The binder covers a face of a DUF4258 domain-containing protein from Bacteria candidate phyla. This surface is built mainly of β-strands, with adjoining loops and a short stretch of helix, and it mixes hydrophobic side chains with polar and charged ones. Every structure and every change in binding described here is computed, and none is measured.

Target sequence: MEGGDMEHSERLNELRDHGRMQWLDRAQGWQAEPDDIVNALTADGFQECKRETARVPRAPATGGVWQGIDPKTGAVASTVWTREPGGASVVFITINGEALQGQ

Starting binder, a helical miniprotein of 84 residues: DEEEILEELEEAYEELEEISEAIRWLKKMMRQLLKNMRKILKEIKKLKAEGKEGEEYQKYRKDFRRLVRPFLVALVVVRRRLNQ

Folding the sequences together gives this model.
């Protein structure tokens, strides 16, 4: 309810409740595995329409973008994620362009 | 220098065109990342002005730079699509 569009994905709420998706207030993003986020969104009906990976040589990072569309509602989910050199991942998630934020 | 980095990212963002719905959604995410970077920059400047350049100051600087990487990932993807 508060905190944006988590209402649109029961599986994302499950990830958060079980500690698989943790809000990093200072970074304003989620600590999570990108595949867990994509799998949750897919299970809630978002069908993948774009997945790309990228390497950023000067800041060395590997990351990617994923987008999916829920055909029932027309809603669009997007993620941008990075894997830090130490293995941690930070994921930014939007639904219809609105960021999913924690409390 | 985080302020200089943010100014460069904002300029790159403003140069992007919109030619598809997918690019539009990526640009909205990039805009949110810039907003988050501005919030963190305000805290960095506050601590610096108060002379509190210790552990908390350095953690905010790390948080700022953690946002730069996903922004650059998104920028690479958007530029790749604009060149198609």
């Amino acid at each position: 309810m508060e905190g944006g569009d988590m209402e649109h994905s029961e599986r994302l709420n499950e990830l958060r409740d079980h500690g698989r998706m943790q809000w990093l207030d200072r970074a304003q993003g989620w600590q999570a595995e990108p595949d867990d986020i994509v799998n949750a969104l897919t299970a809630d009906g978002f069908q993948e329409c774009k997945r790309e990976t990228a390497r950023v040589p000067r800041a060395p990072a590997t990351g990617g973008v994923w987008q999916g569309i829920d055909p029932k509602t027309g809603a669009v989910a997007s993620t941008v994620w990075t894997r830090e050199p130490g293995g941690a991942s930070v994921v930014f998630i939007t639904i219809n362009g609105e960021a999913l934020q924690g409390q | 220098d985080e302020e200089e980095i943010l100014e460069e990212l904002e300029e790159a963002y403003e140069e992007l065109e919109e030619i598809s719905e997918a690019i539009r959604w990526l640009k909205k995410m990039m805009r949110q990342l810039l907003k988050n970077m501005r919030k963190i920059l305000k805290e960095i400047k506050k601590l610096k002005a108060e002379g509190k350049e210790g552990e908390e100051y350095q953690k905010y600087r790390k948080d700022f730079r953690r946002l730069v990487r996903p922004f650059l990932v998104a920028l690479v993807v958007v530029r790749r699509r604009l060149n198609q």

## Variant 1: W25Q

Glutamine replaces Trp25 in helix 2 of the starting binder, which has no reliable placement on the target and so no contacts to read. The variant ranks higher and becomes the working design. Gln25 rests against target Val76, suggesting that a slimmer, polar side chain fits where the bulky indole does not.

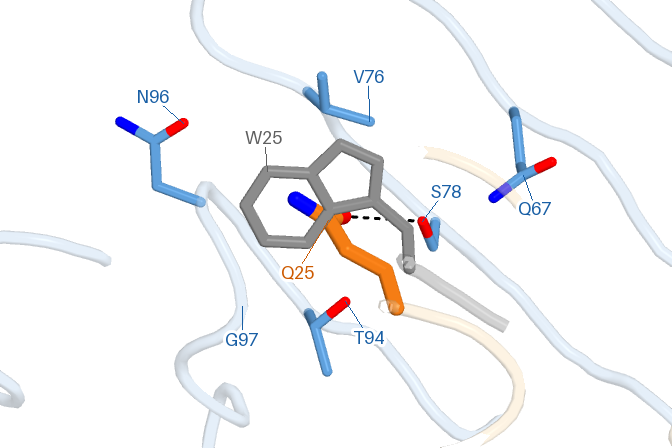
W25Q, with the old side chain in gray, the new one in orange and target residues, including Val76, Asn96 and Gly97, in blue. Only one of the repeated predictions is pictured each time, with dashes for its possible hydrogen bonds; the text goes by what most predictions agree on, which may be fewer bonds.

## Variant 2: L26V

Binder Leu26, which lies in helix 2 against target Val65 and Gln67, becomes valine. This comes out behind in the prediction. The binding mode turns uncertain, perhaps because valine has less reach and is less suited to a helix.

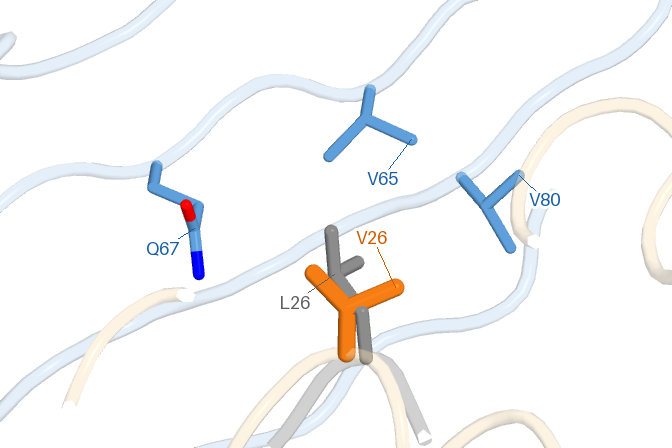
L26V beside target Val65, Gln67 and Val80.

## Variant 3: L26F

The same leucine, still touching target Val65 and Gln67, now becomes phenylalanine. The variant ranks far lower and cannot be placed reliably. With smaller and larger hydrophobes both losing, the site appears to select for leucine's shape, and Leu26 stays.

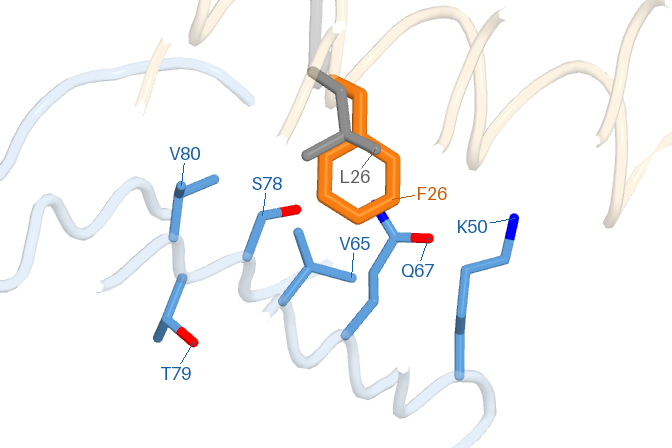
L26F among target Val65, Gln67, Ser78 and Val80.

## Variant 4: N36L

Leucine replaces Asn36, a helix 2 residue in contact with target Gln28. The substitution is predicted to be neutral and is not kept. Leu36 meets the same glutamine, so that contact seems not to need an amide, although the salt bridge from binder Arg66 to target Glu84 drops out elsewhere.

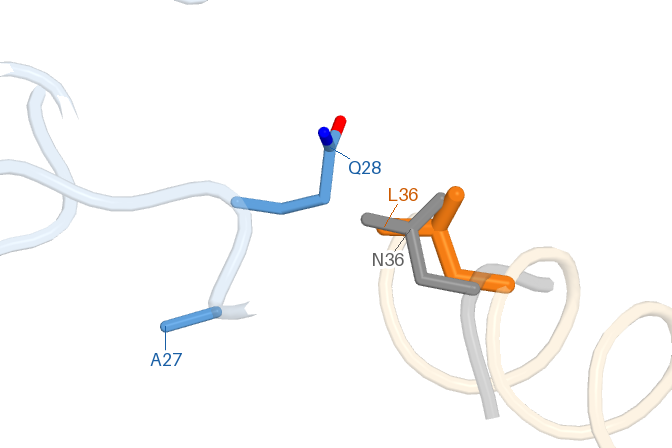
N36L next to target Ala27 and Gln28.

## Variant 5: I40D+R69Y

Binder Ile40 in helix 2 grazes target Arg26, while Arg69 in helix 3 lies against target Ala61, Thr82 and Pro85. Changing them to aspartate and tyrosine is predicted to be strongly deleterious. No dependable complex remains, and the cost could come from losing the hydrophobe, the flexible positive side chain, or both.

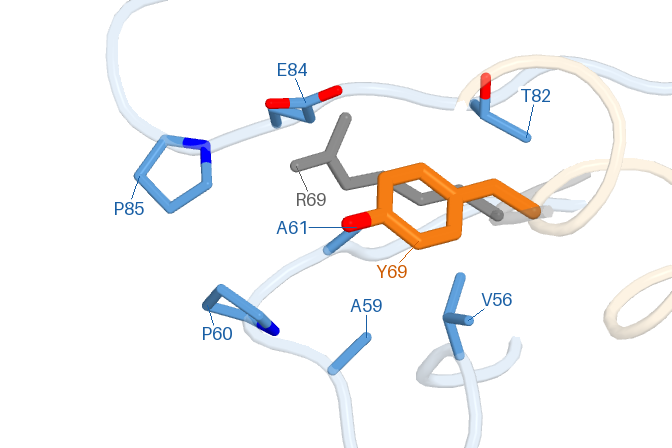
R69Y near target Ala61, Thr82, Glu84 and Pro85.

## Variant 6: E56M

Methionine takes the place of Glu56 in helix 3, at the fringe of target Arg26. The result is inferior by the score, and its placement is uncertain. So slight a contact explains little, though longer-range attraction between glutamate and arginine may contribute.

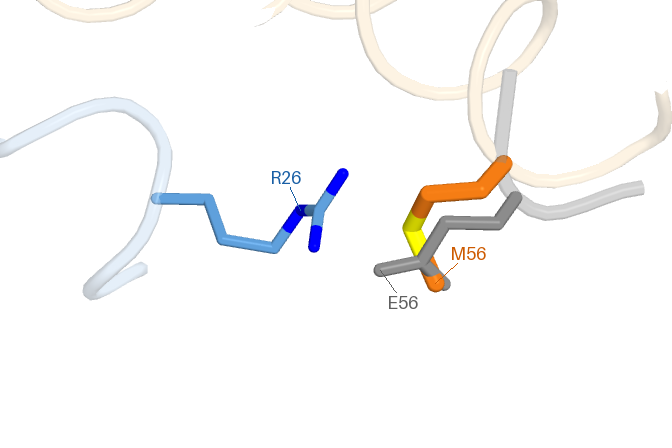
E56M near target Arg26, with the variant laid onto the earlier design's pose.

## Variant 7: D63Y

Asp63 in helix 3, which forms a salt bridge with target Arg26, becomes tyrosine. This variant comes out far behind in the prediction and has no well-defined position on the target. A bulky neutral ring probably cannot stand in for the compact charge partner.

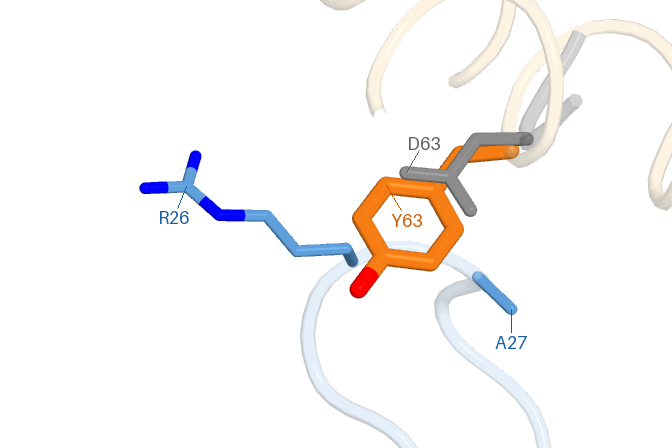
D63Y beside target Arg26 and Ala27.

## Variant 8: R66K

Lysine replaces Arg66 in helix 3, which touches target Ala27 and Val90 and pairs with target Glu84. The variant is predicted to bind more weakly, and its docking becomes unreliable. Since the charge is preserved, arginine's reach and broad guanidinium group are likely to matter.

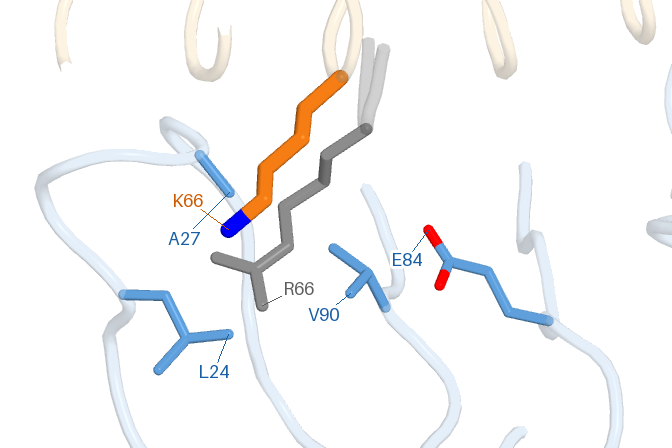
R66K with target Leu24, Ala27, Glu84 and Val90.

## Variant 9: L67N

Binder Leu67, in helix 3 against target Ala27 and Phe92, becomes asparagine. The variant ranks far higher and is the new working design. Asn67 still meets target Phe92 and adds a hydrogen bond to the backbone of target Ala27, a directional contact that plausibly fixes the helix in place. Binder Gln25 and Gln32 also reach target Asn96 and Ala99, respectively, although binder Lys59 nears the like charge of target Arg26.

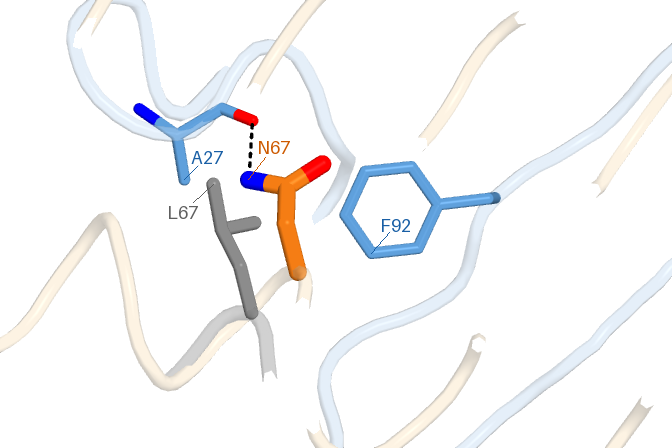
L67N next to target Ala27 and Phe92.

## Variant 10: I40L+L72A

Binder Ile40, which only brushes target Arg26 and Ala27, becomes leucine, and Leu72, in helix 3 against target Val56, becomes alanine. The pair is predicted to be beneficial and is carried forward. Leu40 settles against target Arg26, and Ala72 keeps the valine contact. Binder Asn36 gains hydrogen bonds to the target backbone at Arg26 and Ala27, while helix 2 loses touch with target Ile93, Asn96 and Ala99. Closer seating near the target helix may explain the gain, but neither substitution is tested alone.

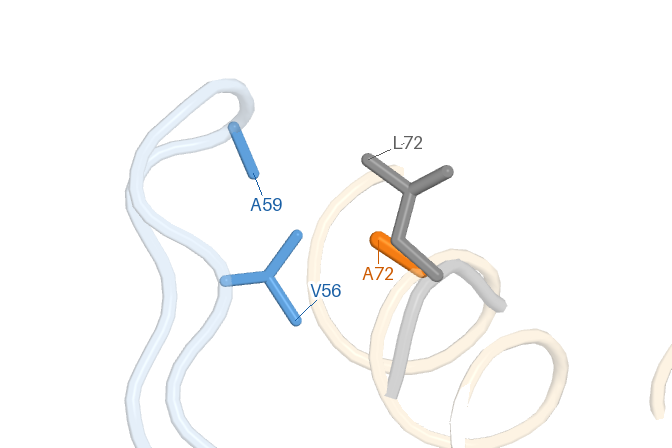
L72A near target Val56 and Ala59.

## Variant 11: V77Y

Tyrosine replaces Val77 in helix 3, which sits on target Glu52 and Val65. By the score, this is far inferior. Tyr77 retains those neighbors, reaches target Lys50 and hydrogen-bonds to target Gln67, but binder Val76 loses target Ala54 and Val56. The large ring may lift this part of the helix, costing more than its own contacts return.

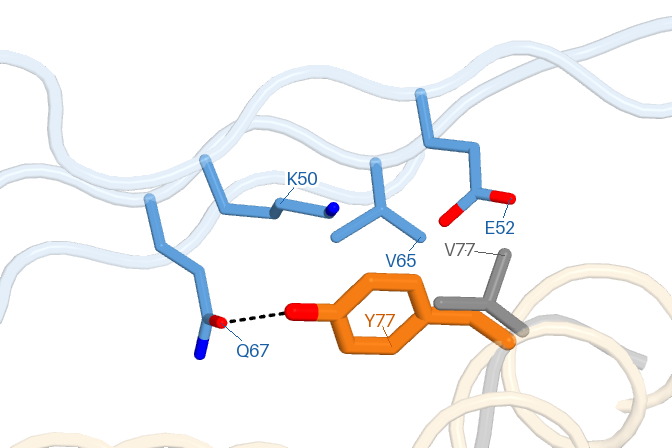
V77Y among target Lys50, Glu52, Val65 and Gln67.

## Variant 12: K59E+R81K

In helix 3, Lys59 becomes glutamate and Arg81 becomes lysine. Lys59 lies against target Arg26, while Arg81 touches target Lys50, pairs with target Glu52 and hydrogen-bonds to target Gln67. The combination ranks lower. Glu59 gains a salt bridge to target Arg26, but Lys81 loses the arginine's polar partners and sits close to the positive target Lys50. That loss may outweigh the new bridge, though the two effects are not separated.

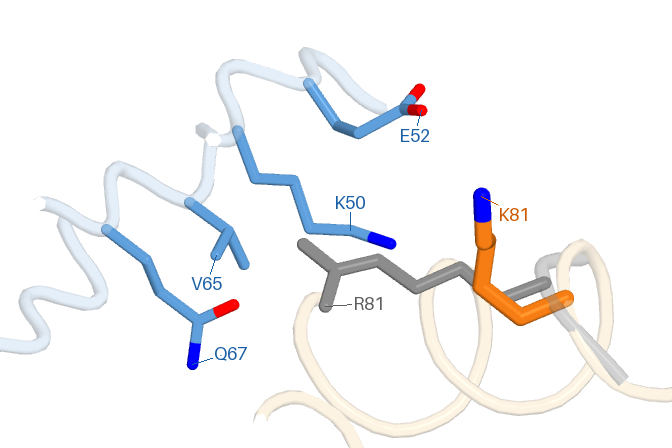
R81K with target Lys50, Glu52, Val65 and Gln67.

## Variant 13: R69D

Binder Arg69, now bridging to target Glu84 as well as touching target Ala61 and Thr82, becomes aspartate. Weaker binding is predicted. Asp69 contacts target Val56 and Thr82, but the salt bridge is gone. A preference for positive charge here would fit this result and variant 5.

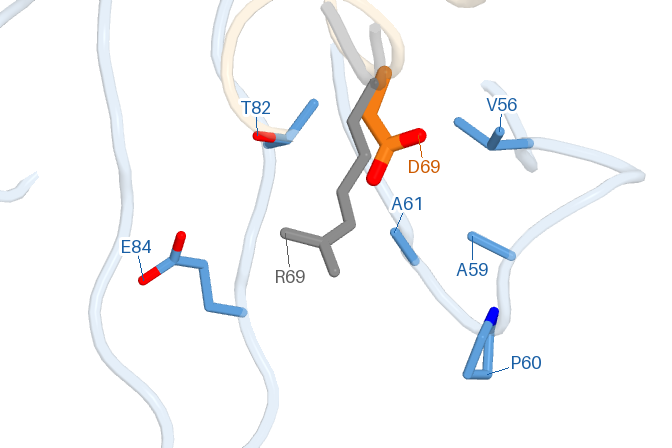
R69D near target Val56, Ala61, Thr82 and Glu84.

## Variant 14: R66E

Glutamate replaces binder Arg66, which spans target Leu24, Ala27 and Val90 and pairs with target Glu84. The prediction puts this variant far behind. Glu66 loses that packing and faces the target glutamate with a like charge, which probably explains a larger penalty than lysine incurs.

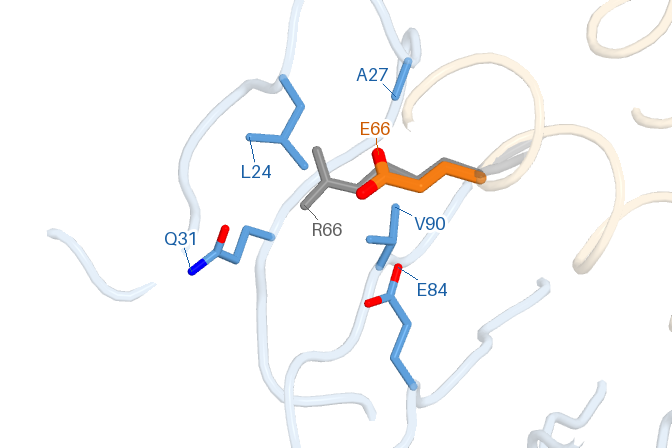
R66E beside target Leu24, Ala27, Glu84 and Val90.

## Variant 15: D63N

Binder Asp63, touching target Ala27 and salt-bridged to target Arg26, becomes asparagine. The substitution is predicted to be deleterious. Asn63 keeps both neighbors without the bridge, and binder Glu56 pairs with the arginine instead. Because the shape hardly changes, charge appears to be what counts at position 63.

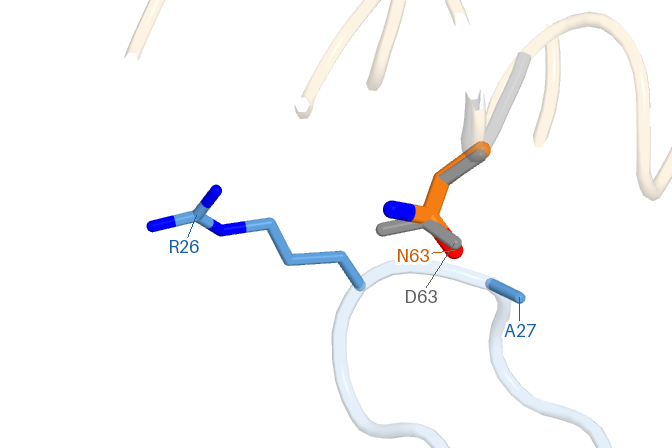
D63N next to target Arg26 and Ala27.

## Variant 16: N36I+L40Q

Isoleucine replaces binder Asn36, which touches target Gln28 and hydrogen-bonds to the target backbone at Arg26 and Ala27. Glutamine replaces binder Leu40, which leans on the same arginine. Together they rank far lower. Ile36 keeps only target Gln28, and Gln40 has no lasting contact. This end of helix 2 probably loosens, though either substitution could be responsible.

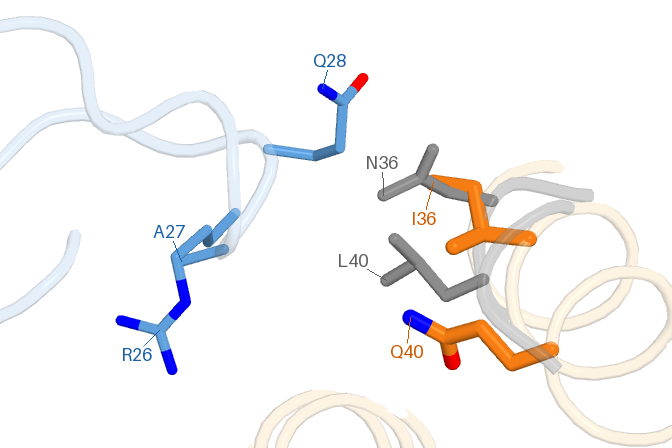
N36I+L40Q with target Arg26, Ala27 and Gln28.

## Variant 17: I19P

Ile19, in a binder loop with no persistent target contact, becomes proline. The variant is predicted to bind more tightly and becomes the working design. Pro19 also stays clear of the target. Helix 2 regains target Ile93, Asn96 and Ala99, while binder Asn36 gives up its hydrogen bonds to the target backbone. The effect is presumably indirect, with a stiffer loop adjusting how the helix lies.

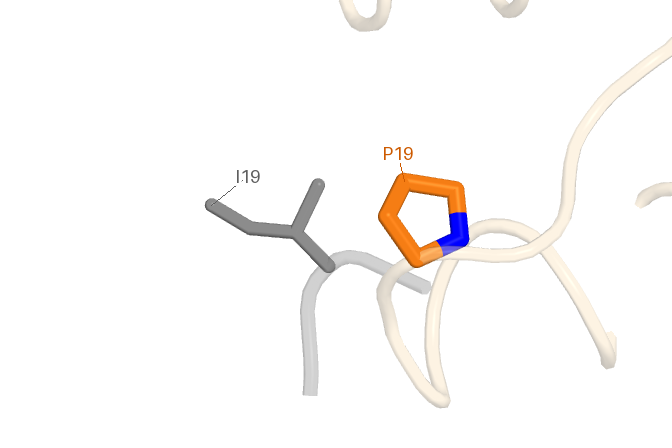
I19P, with the old binder laid onto the new pose and no target residue close enough to draw.

## Variant 18: E8D

Glu8 in helix 1, which forms a salt bridge with target Arg58, is shortened to aspartate. The ranking is essentially unchanged, and Glu8 stays. Asp8 makes no stable target contact, suggesting that this bridge to a target loop contributes little.

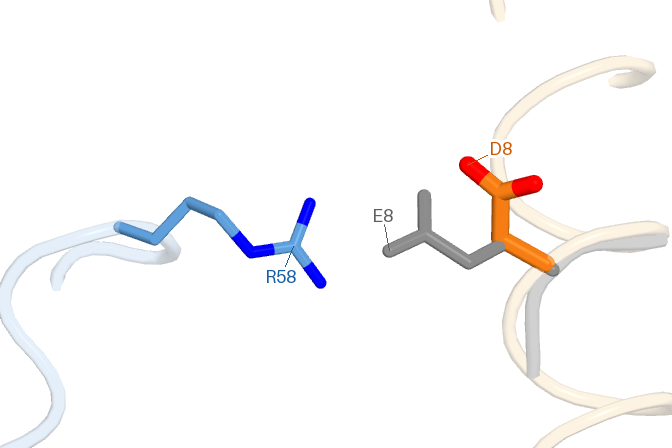
E8D near target Arg58.

## The final design

The best design is variant 17, which carries I19P+W25Q+I40L+L67N+L72A. It ranks far higher than the start, and its interface is predicted with confidence.

Final sequence: DEEEILEELEEAYEELEEPSEAIRQLKKMMRQLLKNMRKLLKEIKKLKAEGKEGEEYQKYRKDFRRNVRPFAVALVVVRRRLNQ

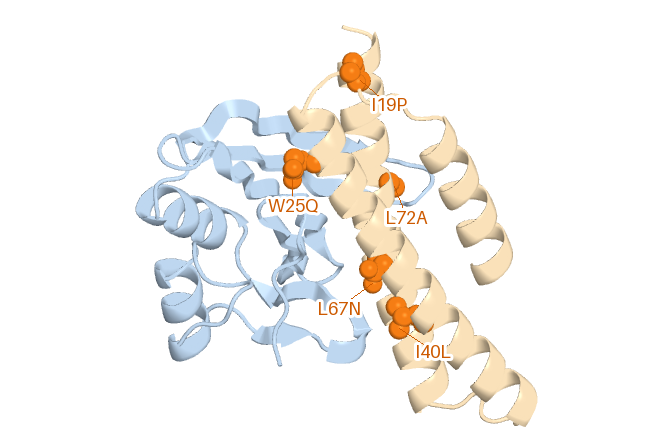
The whole final complex, with the target in pale blue, the binder in pale orange and side chains that differ from the start as orange spheres.

## What this target wants

The predictions favor binder helices 2 and 3 laid across the target's strands, with closely fitted hydrophobic side chains. Binder Leu26 and Val77 meet target Val65, and both rank far above the aromatic replacements tried. Binder Met29, Leu33, Pro70 and Val73 cover the patch around target Val80 and Phe92, although no variant tests them.

Polar amides are favored where the target's backbone is within reach: binder Gln25 by target Gly97, and binder Asn67 by target Ala27. Proline is preferred at binder loop position 19, and Leu40 and Ala72 are supported as a pair.

Around this core, the predictions favor complementary charges: binder Asp63 for target Arg26, binder Arg66 and probably Arg69 for target Glu84, and, less certainly, binder Arg81 for target Glu52. They argue against neutralizing the binder's acids at 56 and 63, reversing its charges at 66 and 69, or treating lysine as equivalent to Arg66 and valine as equivalent to Leu26. Extra bulk that gains contacts at the expense of neighboring packing is also disfavored.